Target, sugar aldolase from Enterobacterales: MTTLAKEEHALREEMIRIAASFFQRGYATGSAGNLSLLLPDGNILATPTGSCLGNLDPQRLSKVDPQGEWLSGDKPSKEVRFHLALYRNNPCCKAVVHLHSTWSTALSCLEGLDPQNVIRPFYPPMW

Starting nanobody: QVQLQESGGGLVQPGGSLRLSCAASGSISSFFRMGWYRQDPGKGRELVALIYRRGDLEYAGSVKGRFTISRDNAKNTVYLEMSSLKPEDTAVYYCNALRASIDEPDVDFWGQGTQVTVSS

All structures and binding effects below were computed rather than measured, so experiments might show otherwise.

## Step 1: R33W

Predicted binding after R33W was far worse than that of the starting design. In the binder's CDR1, R33 had sat near the like charge of target R60. Tryptophan removed that repulsion, yet no reliable binding pose emerged, possibly because its ring was too bulky. The starting sequence remained the working design.

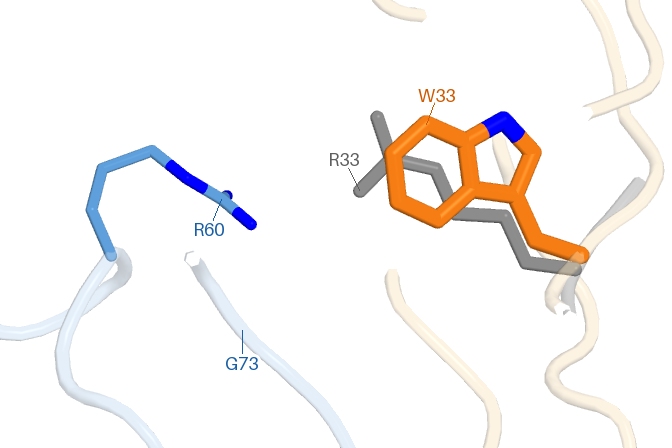
R33W overlaid on the earlier pose near target R60 and G73, with the old side chain gray, the new one orange and target residues blue. Each close-up shows one of several predicted models, with close polar atoms joined by dashes; only those that persist from model to model count as bonds in the text.

## Step 2: F32A

The F32A variant was predicted to be about as able to bind as the working design, and was not kept. In CDR1, F32 had rested against target W70 and L71, whereas alanine reached only W70. Binder Y52 gained contact with both, and binder R53 formed a salt bridge to target E69. These gains may have offset the loss of binder D56's polar bonds to target K63 and S72, and of binder I102's contact with W70.

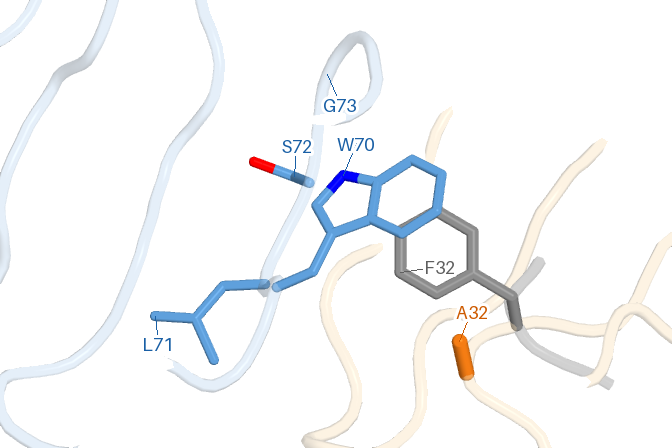
F32A beside target W70, L71, S72 and G73.

## Step 3: D56Y+Y59W

With D56Y+Y59W in CDR2, the nanobody was expected to bind better. D56 had formed a salt bridge with target K63 and a hydrogen bond with S72. Tyrosine instead lay against target K63, L71 and S72, and binder R54 added packing against target E69. Y59 had only grazed target Q59, and tryptophan made no lasting contact. The ring at 56 was thus the likelier contributor, although neither substitution was tested alone. Both entered the working design.

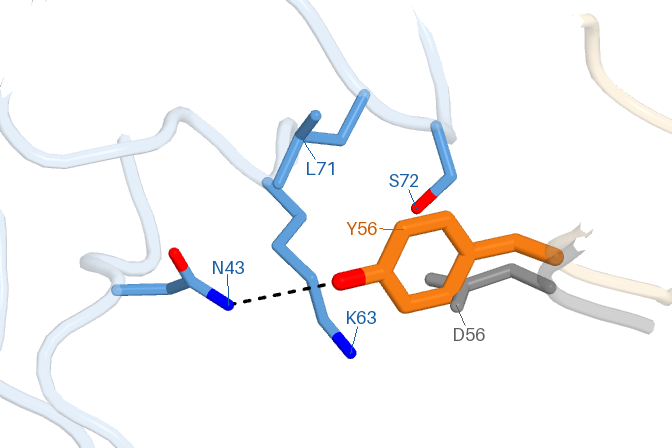
D56Y among target N43, K63, L71 and S72.

## Step 4: Y52L

For Y52L, the prediction was far worse binding. This CDR2 tyrosine had contacted target S72 and hydrogen-bonded to the backbone of G73. Leucine, lacking both the flat ring and the hydroxyl, could not be placed with confidence and was discarded.

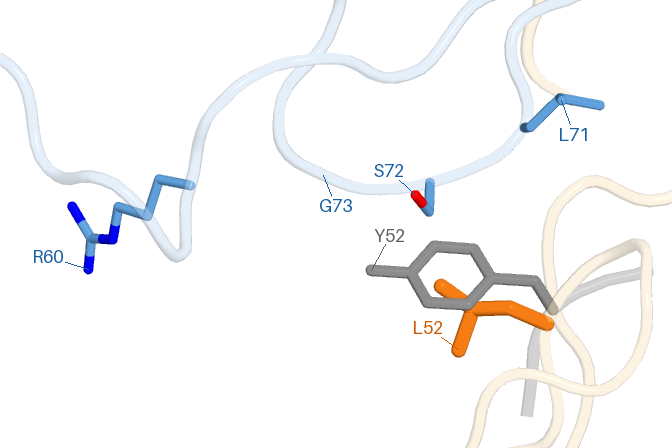
Y52L near target R60, L71, S72 and G73.

## Step 5: Y52K+I102A

Modelled binding after Y52K+I102A was much poorer than that of the working design, with no dependable pose. Lysine put a flexible, charged chain where the ring had met target S72. Alanine shortened a CDR3 side chain that had touched target W70, P76 and K78. Either change could have been responsible, and neither was kept.

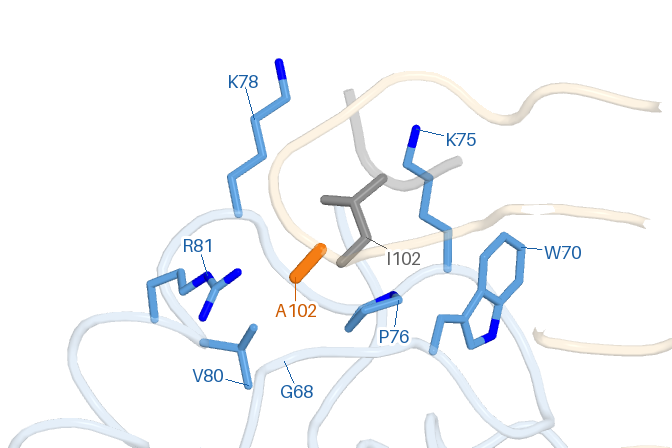
I102A and its target surroundings, including W70, P76 and K78.

## Step 6: R54E

R54E was predicted to leave the binder far less able to bind, and was dropped. In CDR2, R54 had formed salt bridges with target D65 and E69 while leaning on L71. Glutamate probably turned attraction to this acidic patch into repulsion, and no convincing complex was found.

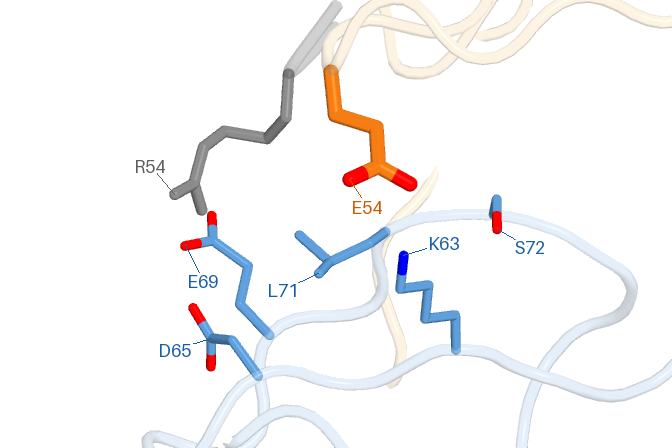
R54E near target D65, E69 and L71.

## Step 7: F32E+Y56F+A100P+S101A

With F32E+Y56F+A100P+S101A, the nanobody was expected to bind far worse. Binder F32 and A100 had contacted target W70, binder Y56 had covered target K63, L71 and S72, and the binder's S101 backbone had bonded to target K75. A charge beside W70 or a proline in CDR3 might have been disruptive, but the pose was uncertain and no cause was isolated. The set was rejected.

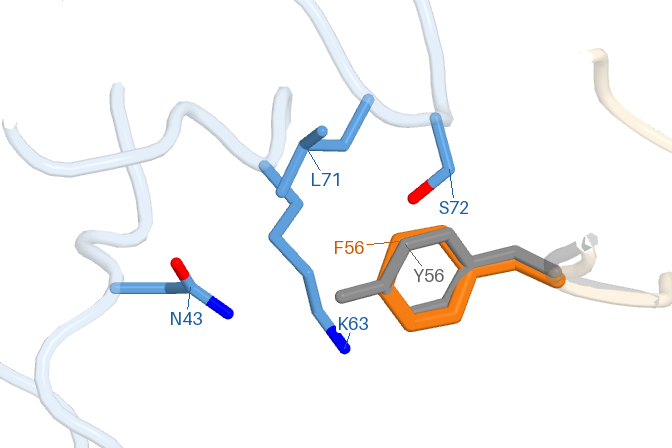
Y56F overlaid on the earlier pose, with target N43, K63, L71 and S72.

## Step 8: F32M+Y56P+S101E+D103L

For F32M+Y56P+S101E+D103L, the computed result was far weaker binding, without a settled pose. The binder lost the rings at 32 and 56, both neighbours of target L71, and the D103 charge that had paired with target R81. Proline may also have distorted CDR2. None of the substitutions was retained.

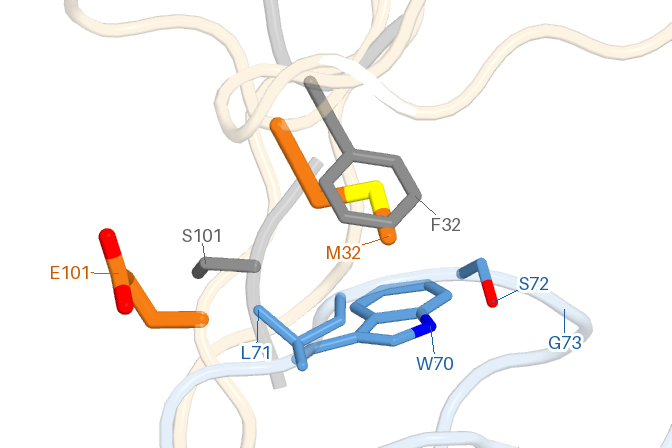
F32M and S101E, shown with target W70, L71, S72 and G73.

## Step 9: Y56N+A100L+D103E+D106A

Predicted binding after Y56N+A100L+D103E+D106A fell far below that of the working design. The set removed the binder's ring at 56, added bulk beside target W70, lengthened the acidic partner of target R81 and removed that of target K75. No reliable pose emerged, these effects could not be separated, and the variant was set aside.

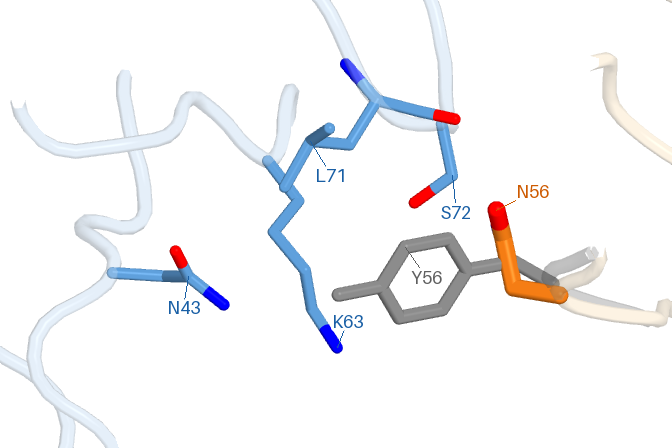
Y56N overlaid on the earlier pose, with target N43, K63, L71 and S72.

## Step 10: F32N

The F32N variant was predicted to be better able to bind and became the working design. Asparagine kept contact with target W70 but not L71. Binder Y52 gained packing against both, and binder R53 paired with target E69. In CDR3, I102 lost target W70 and P76, and E104 lost its backbone bond to target K75. Alanine had produced the same gains on an earlier design without benefit, so the contacts did not fully explain the improvement.

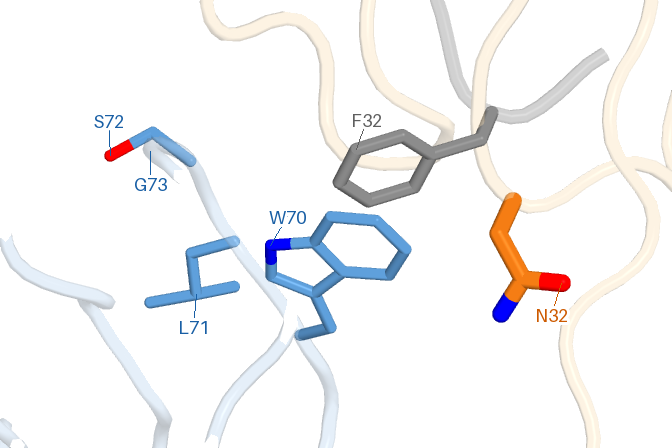
F32N beside target W70, L71, S72 and G73.

## Step 11: R33I+R53S

With R33I+R53S, the nanobody was expected to bind much more weakly, and its placement was unresolved. Binder R33 had only brushed target W70 and G73, whereas binder R53 had held the new salt bridge to target E69. Losing that bridge was a plausible cause, but replacing R33 alone had also been costly in step 1. The pair was not kept.

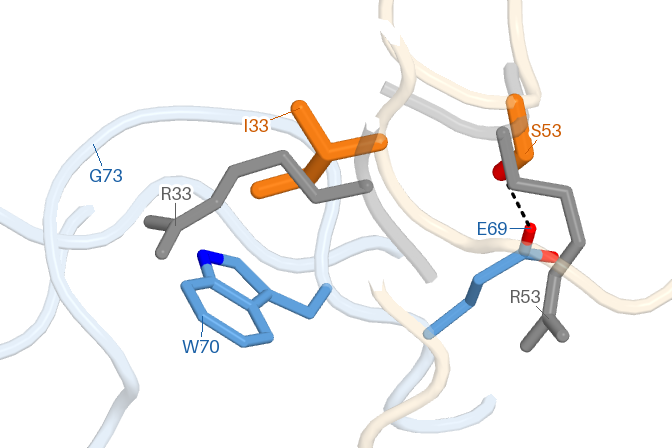
R53S and R33I near target E69, W70 and G73.

## Step 12: D103N

For D103N, the prediction was essentially no difference. By this stage, D103 in CDR3 made only marginal contact with target R81, and the similarly shaped, neutral asparagine made none consistently. The charge therefore appeared dispensable here. The working design kept D103.

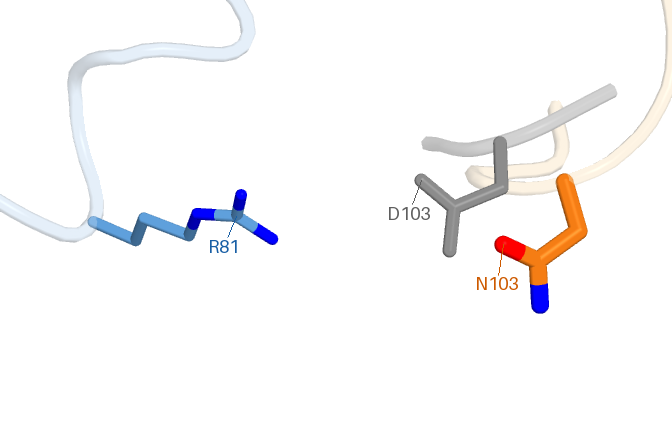
D103N near target R81.

## Step 13: N32D+Y56L+L98Y+S101T

Computed binding after N32D+Y56L+L98Y+S101T was far worse than that of the working design. Binder N32 and L98 had both touched target W70, which may have tolerated neither a charge nor a larger neighbour. The binder also lost its ring at 56 and gained a branched residue where its backbone met target K75. The variant lacked a credible pose and was discarded.

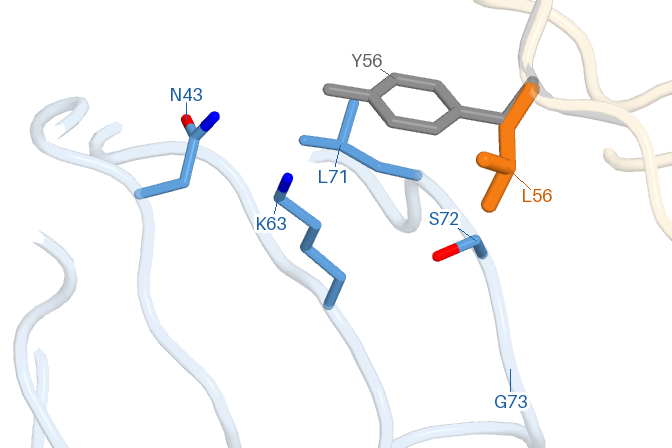
Y56L overlaid on the earlier pose, near target K63, L71 and S72.

## Step 14: R33Y+R54N+I102L+D103S

R33Y+R54N+I102L+D103S was predicted to leave the binder much less able to bind, with no well-defined complex. Binder R54 had lain against target E69 and L71, and binder I102 against target K78, while the other two positions made only glancing contact. Lost packing or a bulky ring at 33 could have contributed. The working design was unchanged.

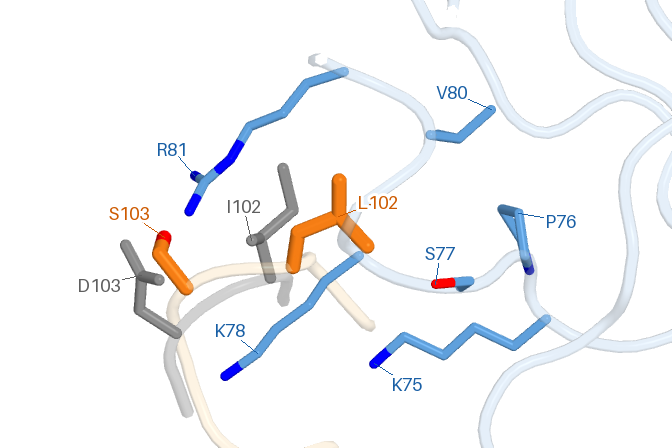
I102L and D103S overlaid on the earlier pose, near target P76, K78, V80 and R81.

## Step 15: D103P

With D103P, the nanobody was expected to bind far worse, and the substitution was rejected. Like asparagine, proline gave up only a faint contact with target R81, so contacts did not explain the drop. Its constrained backbone may have disturbed the shape of CDR3.

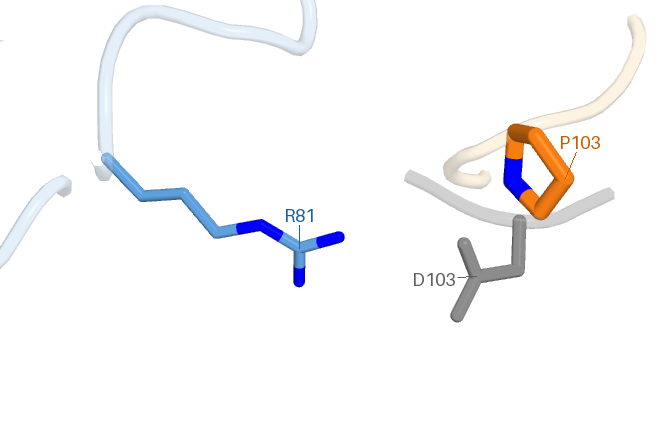
D103P near target R81.

## Step 16: N32V+Y52F+A100G+S101G

For N32V+Y52F+A100G+S101G, the computed result was better binding, and the whole set was carried forward. Binder V32 still touched target W70. Phenylalanine at 52 preserved packing against target W70, L71 and S72 without the hydrogen bond to G73, suggesting that the ring was what leucine and lysine had lacked.

In CDR3, G100 gave up contact with target W70, G101 kept the backbone bond to target K75, and I102 gained target G68, P76 and V80. The glycines may have let the loop settle more closely, although no substitution could be credited individually.

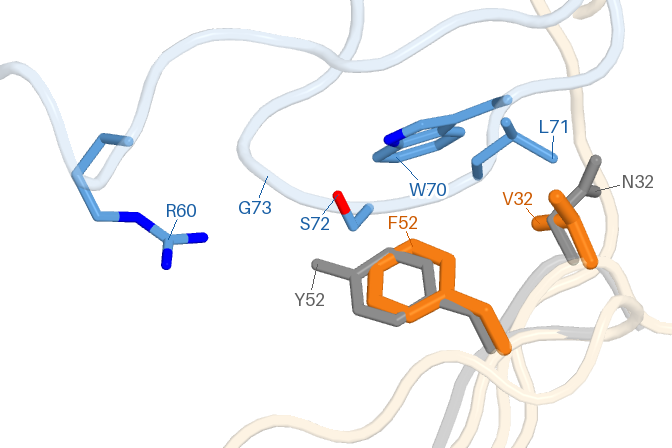
Y52F and N32V with target R60, W70, L71, S72 and G73.

## Step 17: R53F

Predicted binding after R53F was worse than that of the working design. Phenylalanine could not sustain this CDR2 position's salt bridge with target E69 and scarcely reached that residue. Binder R54 paired with E69 instead, apparently without compensating fully. R53 was retained.

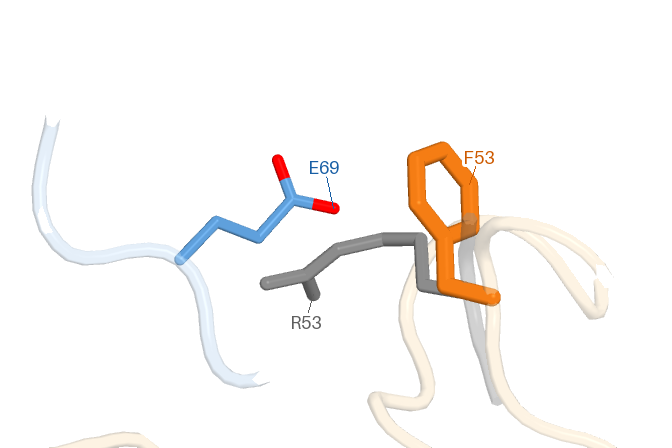
R53F near target E69.

## Step 18: P105I

The P105I variant was predicted to be about equally able to bind and was not adopted. In CDR3, P105 had only skimmed target K75, and isoleucine found no steady partner, consistent with a peripheral position. A new hydrogen bond from binder Y56 to target N43 brought no evident benefit.

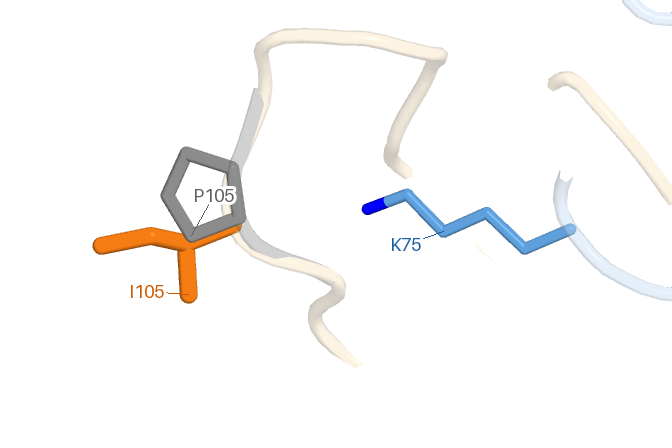
P105I near target K75.

## Final design and target preferences

The best design came from step 16 and carried F32V+Y52F+D56Y+Y59W+A100G+S101G relative to the start. It was predicted to bind far better than the starting nanobody, with a confidently modelled interface.

Final nanobody: QVQLQESGGGLVQPGGSLRLSCAASGSISSFVRMGWYRQDPGKGRELVALIFRRGYLEWAGSVKGRFTISRDNAKNTVYLEMSSLKPEDTAVYYCNALRGGIDEPDVDFWGQGTQVTVSS

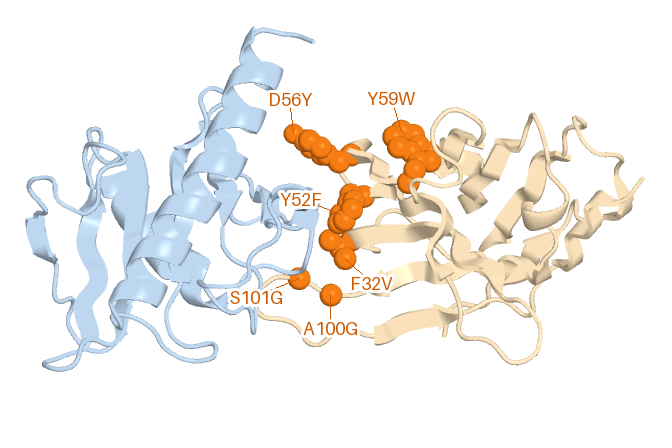
The final complex, with the target pale blue, the binder pale orange and side chains that differ from the start as orange spheres.

The predictions favored aromatic rings in CDR2, with F52 against target W70, L71 and S72, and Y56 against target K63, L71 and S72. Binder V32 and L98 added nonpolar contact with target W70, and position 32 did not need a ring. Complementary charges surrounded this core: binder R53 and R54 paired with target E69 and D65, respectively, and binder E58 with target R60.

In CDR3, the favored design had glycines at 100 and 101, followed by a hydrophobic I102 against target G68, P76, K78 and V80. Target K75 was held by backbone hydrogen bonds from binder G101 and E104 and a salt bridge from D106. Binder D103 paired with target R81, although asparagine had been tolerated there earlier.

Single substitutions in the binder argued against tryptophan at 33, leucine at 52, phenylalanine at 53, a negative charge at 54 and proline at 103. Acidic residues at 32 and replacements of Y56 appeared only in combinations that fared poorly, so the predictions against them were less certain.